# Side-chain swaps in a minibinder against a YlxR family protein

A single tryptophan sits among several arginines at the site studied here, on a YlxR family protein from Janibacter. The binder is a 93-residue minibinder.

Target sequence: MTETDPAGARLSEVDRAGLQSDATPAGPIRTCIGCRGRDSRSTLLRIVVVTDDRGETTAAPDPRKCLPGRGAWLHPDIACLDLAVRRRALSRAFRQRVEGTDALRAWIQDVGSSQQ

Starting binder: SLLYYILNLMKQGPEMYEFKSEKALIRFAKKNNIKGLPLPENQSEEEKEMNRFFQELMKKYKSVDQIEEGLRAYMKKKGYKPGTPFVFQYREQ

In silico complex, binder last:
């Protein structure tokens, strides 16, 4: 004889811990080219290579994830950008020389300022 | 710990989803109306062979992009159609 309604037991402290572990996962995953950590695509900033007004190839932010071409993924913080630059990860990810990151850095810094 | 992955071959490329439990994977499948998902206990010999290949890729590469590239090449060689979902398990070391 069962005394407990399954519905009545669903929010116990053990069930909540299990539910949080069993919660709907983040969307598809990618790897940050800076820290090499895996994370949800929704958490990461997509970056692309563009040609600037002077003809130089530079890394640019693609926060709407809509620009054509090969993309790479980066946590939108200066620490991961610095890691990617130090590790030469941008050129490796795009299989071409990447000559600058000023727009990407400015975007990350502006987003950080807005979040204040 | 034991992780679960759904890989779905999309026209624009594979999408790989990571789950920390089978419960989470099943809940995701129900929410997204994914039917006939070949859960680990119901996999064919061909699917088991692919799962073994996945284990090798996960041990060899840290980058999701490299793992997906390897899986895409394998699946293309085997003739899998876009939109066919696969489930993988991986025990973290």

All structures and binding outcomes are computed, not measured. Each candidate adds swaps to the incumbent, the best design so far, and is compared with it. Residues belong to the binder unless marked as the target's.

## 1. K23E/P85F

Lys23, in the first helix, forms a salt bridge with target Asp22, while Pro85, in the third strand, has no stable contact. Predicted binding is essentially unchanged, and the starting design stays. Neither new residue engages the target, and Ser21 and Ala24 also lose target Asp22, suggesting that these contacts are dispensable.

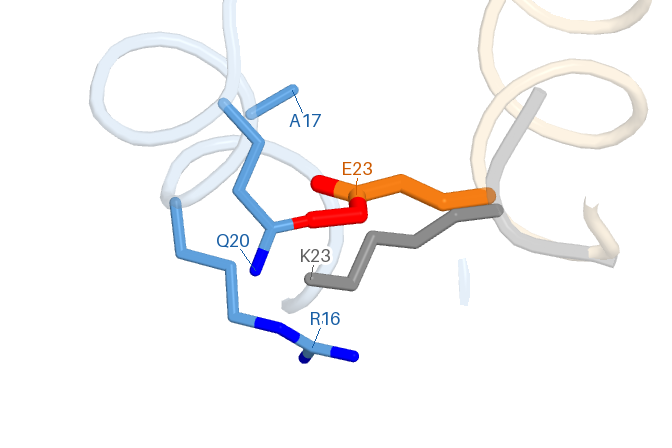
K23E near target Arg16, Ala17 and Gln20, with the old binder laid onto the new pose, the old side chain gray, the new one orange and target residues blue. In every panel, a dashed line is a polar contact in that particular model; the discussion ignores those that don't recur across predictions.

## 2. E46D/E68R

Glu46, in the second helix, has no stable contact, and Glu68, in the third, pairs with target Arg30. Predicted binding is improved, and both swaps are kept. Asp46 remains uninvolved, and Arg68 sits near the like charge of target Arg30. Gains elsewhere may outweigh that repulsion: Tyr5 hydrogen-bonds to target Arg38, and Glu18 and Glu69 form salt bridges with target Arg38 and Arg95, respectively.

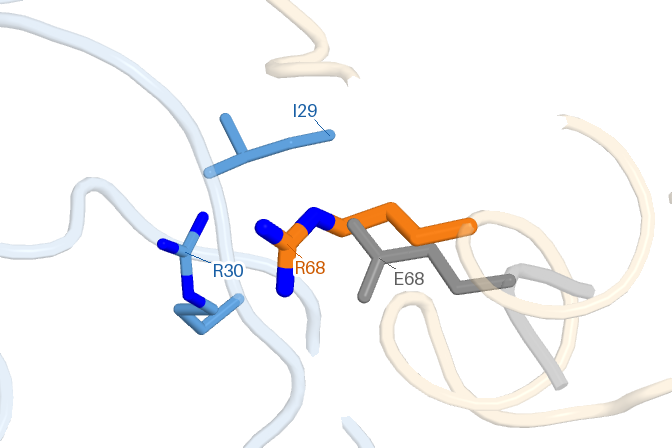
E68R beside target Ile29 and Arg30.

## 3. F19A/K30R

Phe19, in the second strand, rests on target Pro25, and Lys30, in the first helix, on target Leu11. The candidate is predicted to bind much more weakly and is dropped. No reliable pose emerges. Losing the aromatic ring could cost packing, but the arginine may also be responsible.

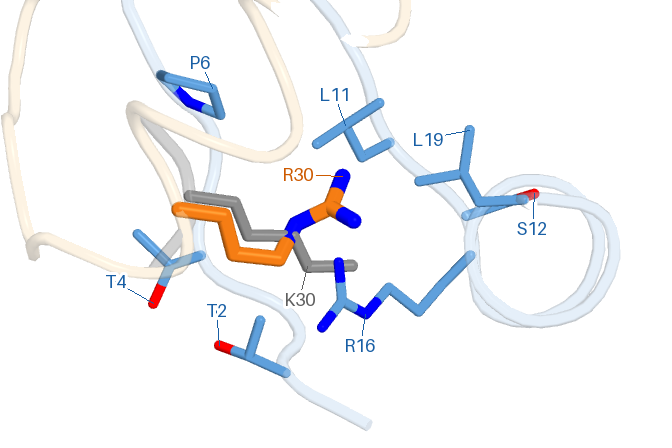
K30R laid onto the earlier pose, near target Leu11, Arg16 and Leu19.

## 4. R27N/F28H/K30Y

In the first helix, Arg27 hydrogen-bonds to the backbone of target Asp22, Phe28 touches target Thr24, and Lys30 touches target Leu11. Predicted binding is sharply reduced, so the incumbent stands. The complex is too uncertain to show which swap matters.

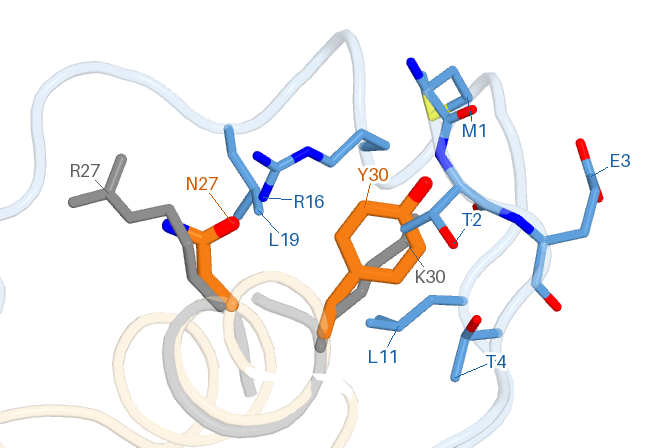
K30Y and R27N laid onto the earlier pose, near target Leu11, Arg16 and Leu19.

## 5. M16L/R68F

Met16, in the second strand, lies against target Ile29 and shares a backbone hydrogen bond with it, while Arg68 neighbors target Arg30. This pair is predicted to bind far worse and is discarded. The pose is unresolved. Branched leucine might disturb the strand pairing, or phenylalanine might fit poorly.

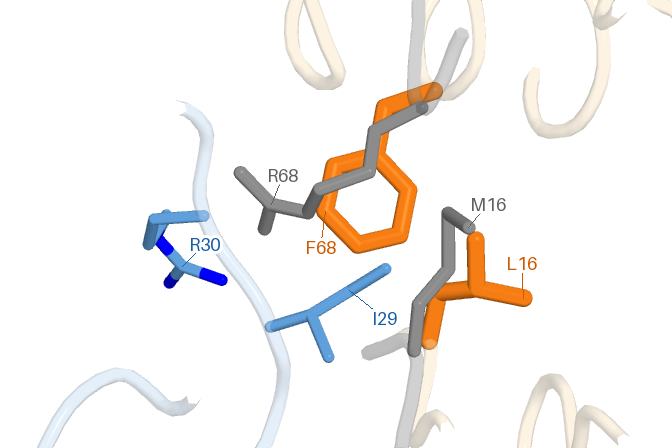
M16L and R68F with target Ile29 and Arg30.

## 6. F28M/K35A

Phe28 leans on target Thr24, and the loop residue Lys35 grazes target Asp5. Predicted binding is greatly reduced, and neither swap is kept. There is no dependable pose, though a second setback involving Phe28 hints that its ring is useful.

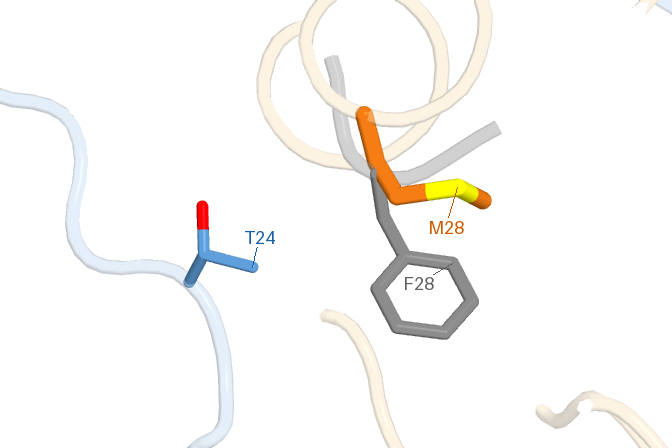
F28M laid onto the earlier pose, beside target Thr24.

## 7. P38V/R68D

Pro38 lies in a loop without lasting target contact, and Arg68 faces target Arg30. The candidate is predicted to bind much worse and is set aside. Its placement is uncertain, although aspartate should complement the target's arginine. Removing the proline could instead unsettle the binder's loop.

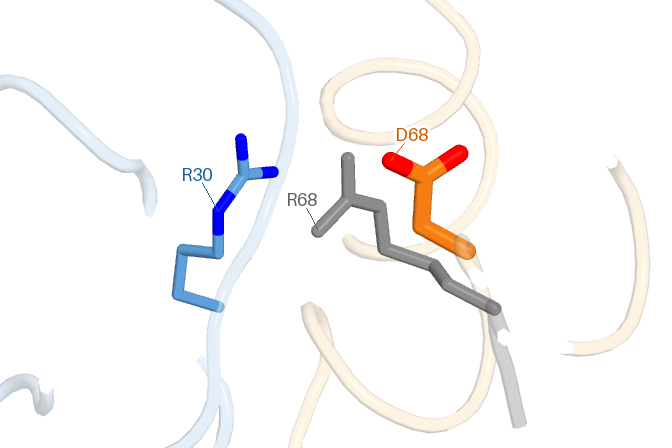
R68D laid onto the earlier pose, beside target Arg30.

## 8. S63Y/D65L

Ser63, just before the third helix, brushes target Thr31, and Asp65, within that helix, lightly touches target Arg30, Gly71 and Trp73. Predicted binding is strongly reduced, leaving the incumbent in place. No clear pose results. Larger, more hydrophobic side chains may crowd this spot, and leucine removes an acid from a basic patch.

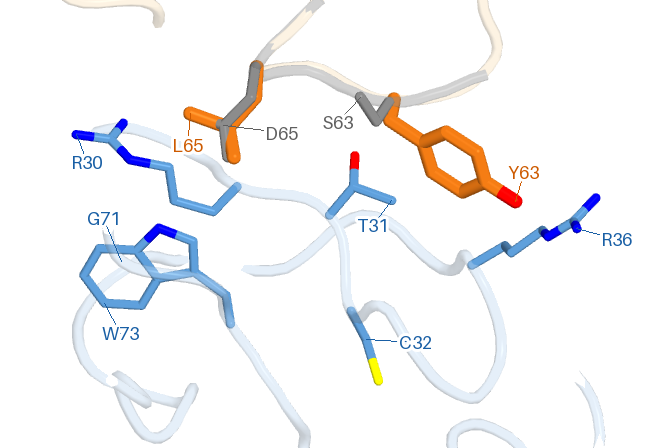
D65L and S63Y laid onto the earlier pose, near target Arg30, Thr31, Gly71 and Trp73.

## 9. I26S/V64I

Ile26, in the first helix, contacts target Leu11. Val64, in the third, nestles against target Ile29, Arg30, Thr31 and Arg38, with a backbone hydrogen bond to that threonine. The candidate is predicted to bind far more weakly and is dropped. Without a trustworthy pose, crowding at 64 and lost hydrophobic packing at 26 are both plausible causes.

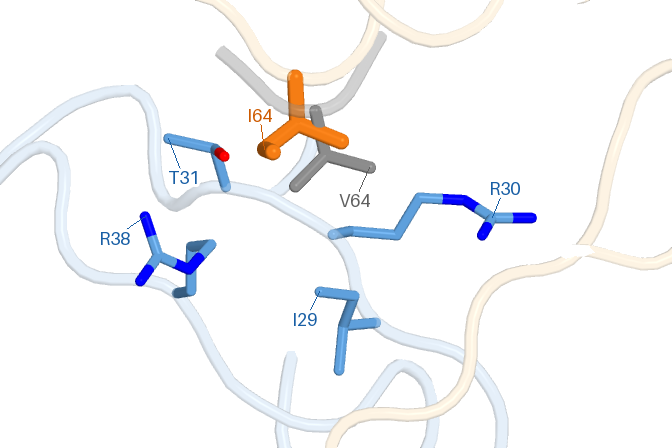
V64I laid onto the earlier pose, among target Ile29, Arg30, Thr31 and Arg38.

## 10. A24R/K62T

Ala24, in the first helix, skims target Asp22, Ala23 and Thr24, while the loop residue Lys62 just reaches target Thr31 and Arg36. Predicted binding is heavily reduced, and the incumbent stays. The pose is indeterminate, and such faint original contacts do not explain the loss.

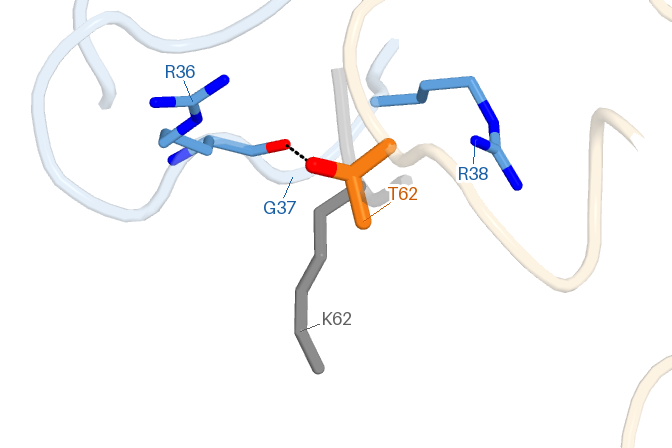
K62T near target Arg36, Gly37 and Arg38.

## 11. R27K/L37N

Arg27 donates a hydrogen bond to the backbone of target Asp22, and Leu37, in a loop, grazes target Ala7. The candidate is predicted to bind more tightly and becomes the incumbent. Neither new side chain holds a stable contact. The pose shifts, bringing Phe28 onto target Pro25 and separating Glu18 from target Arg38, so the benefit may be indirect.

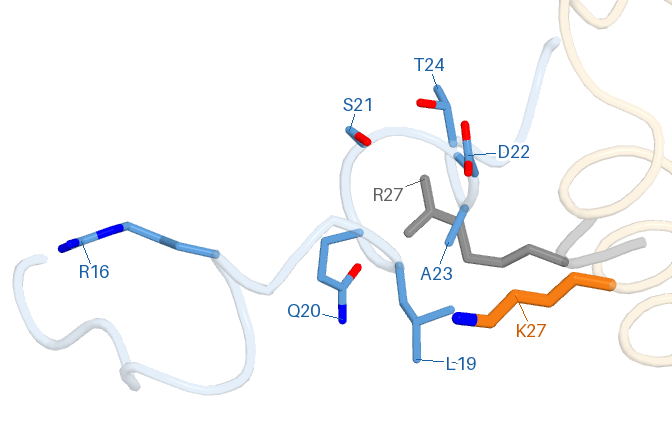
R27K near target Leu19, Asp22 and Thr24.

## 12. K30R/K62W

Lys30 now has no stable contact, and Lys62 makes a backbone hydrogen bond to target Arg38. Predicted binding is much reduced, and the pair is discarded. In a shifted pose, Trp62 lies against target Ile33, Arg36, Arg92 and Ala93, while Arg30 of the binder stays unengaged. K30R has now accompanied two large losses, which the contacts here do not explain.

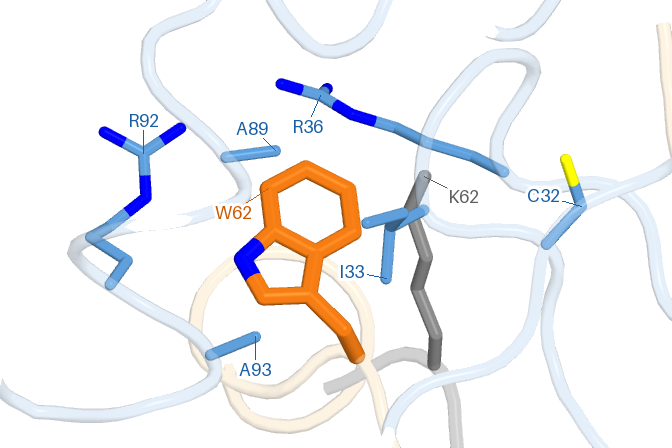
K62W near target Ile33, Arg36, Arg92 and Ala93, with the old binder laid onto the new pose.

## 13. K62W/S63D

Lys62 again starts with its backbone bond to target Arg38, and Ser63 brushes target Thr31. This combination is predicted to bind better and is carried forward. Trp62 covers target Thr31, Ile33 and Arg36, and its backbone bonds to that threonine, which Asp63 only grazes. Asp65 gains a hydrogen bond to target Trp73, while Glu69 loses target Arg95.

The broad indole ring plausibly suits the isoleucine and the flank of the arginine. Since K62W also appears in candidate 12, the difference lies in keeping Lys30, adding Asp63, or both.

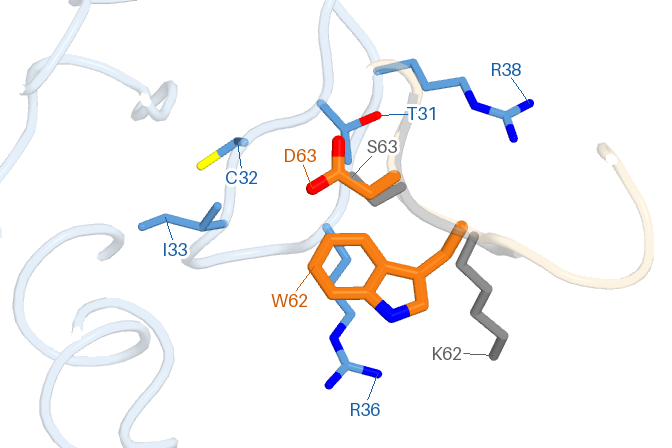
K62W and S63D beside target Thr31, Ile33 and Arg36.

## 14. E18W/K27H

Glu18, in the second strand, lies on target Ile29, and Lys27 now touches target Thr24. The candidate is predicted to bind far worse and is not kept. It has no credible pose. Tryptophan may be too bulky here and removes an acid near target Arg38, but the histidine cannot be excluded.

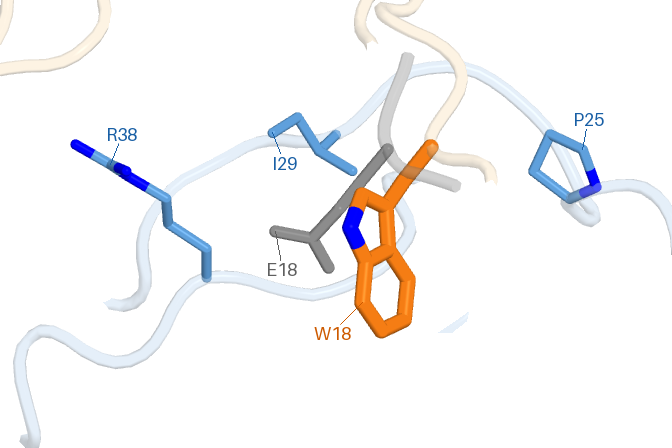
E18W laid onto the earlier pose, near target Pro25, Ile29 and Arg38.

## 15. K27R/R68L/P85V

Lys27 contacts target Thr24, Arg68 presses against the like-charged target Arg30, and Pro85 has no stable contact. Predicted binding is improved, and all three swaps are kept. The pose shifts: Arg27 meets target Leu19, Leu68 rests on target Arg30, and Val85 remains unengaged. Glu18 and Glu69 regain their salt bridges with target Arg38 and Arg95, while Phe19 and Phe28 leave target Pro25. Leucine may preserve packing without charge repulsion, though its contribution is not isolated.

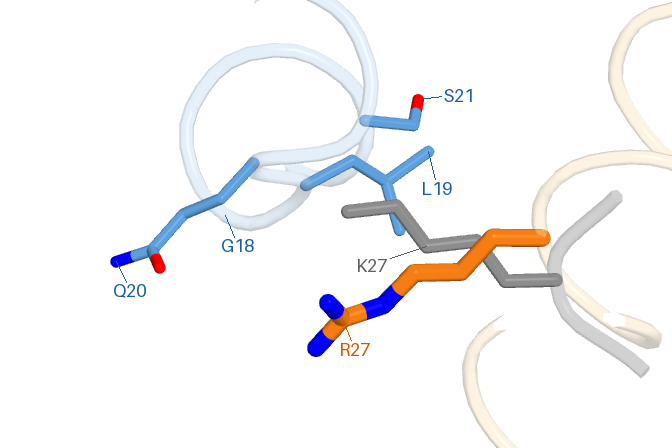
K27R near target Leu19, with the old binder laid onto the new pose.

## 16. W62K/V64A

Trp62 covers target Thr31, Ile33 and Arg36, and Val64 fits against target Ile29, Arg30 and Arg38. Predicted binding is greatly reduced, so the incumbent holds. In a shifted pose, Lys62 makes only glancing contacts, and Ala64 keeps its backbone bond to target Thr31 but loses target Arg38. Asp63 settles onto that threonine, while Asp65 and Glu69 lose their salt bridges. Reduced packing at 62 and 64 probably loosens the whole patch.

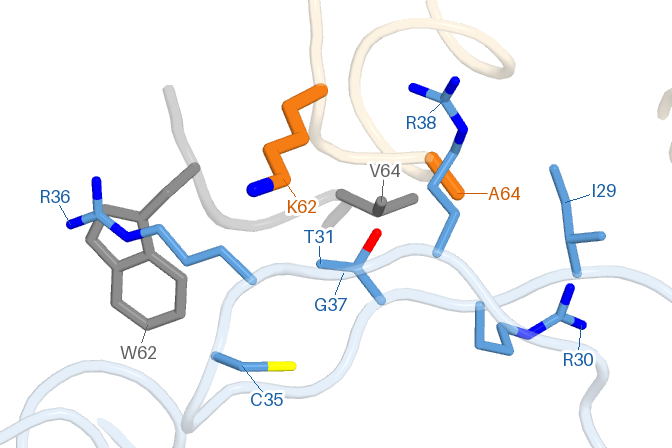
V64A and W62K near target Ile29, Thr31, Arg36 and Arg38.

## The final design and what the target favors

Candidate 15 is the best overall, with a confidently modelled interface, and is predicted to bind far better than the start. It carries L37N/E46D/K62W/S63D/E68L/P85V, with position 27 back to arginine.

Final binder: SLLYYILNLMKQGPEMYEFKSEKALIRFAKKNNIKGNPLPENQSEDEKEMNRFFQELMKKYWDVDQILEGLRAYMKKKGYKPGTVFVFQYREQ

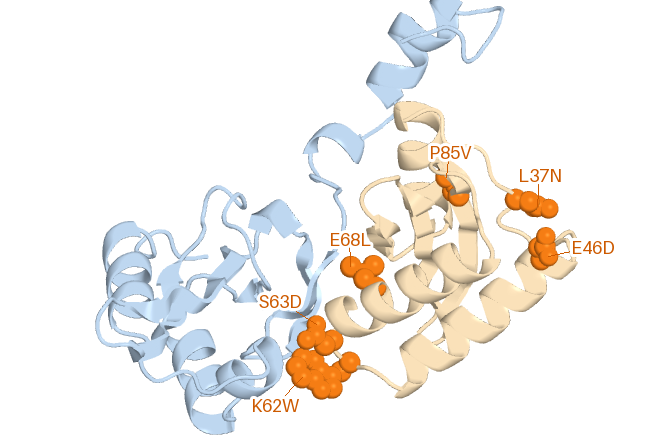
The final complex, with the target pale blue, the binder pale orange and side chains that differ from the start as orange spheres.

The predictions favor a binder that grips the target's Ile29–Thr31 strand through backbone hydrogen bonds from Met16, Trp62 and Val64. Packing surrounds these bonds: a large aromatic at 62 against target Ile33 and Arg36, a compact valine at 64, leucine at 68 on target Arg30, and Tyr17 over target Gly27 and Pro28. The first helix adds Arg27 on target Leu19 and Phe28 on target Ala26.

Acids match the target's arginines: Glu15 and Asp65 pair with Arg30, Glu18 with Arg38, and Glu69 with Arg70 and Arg95. Position 68 does not appear to need an acid, and the salt bridge to target Asp22 seems expendable.

The predictions disfavor resizing Val64, replacing Phe28 or Lys30, and exchanging the acids at 18 or 65 for hydrophobic residues. Each caution is provisional, because every such swap comes paired with at least one other.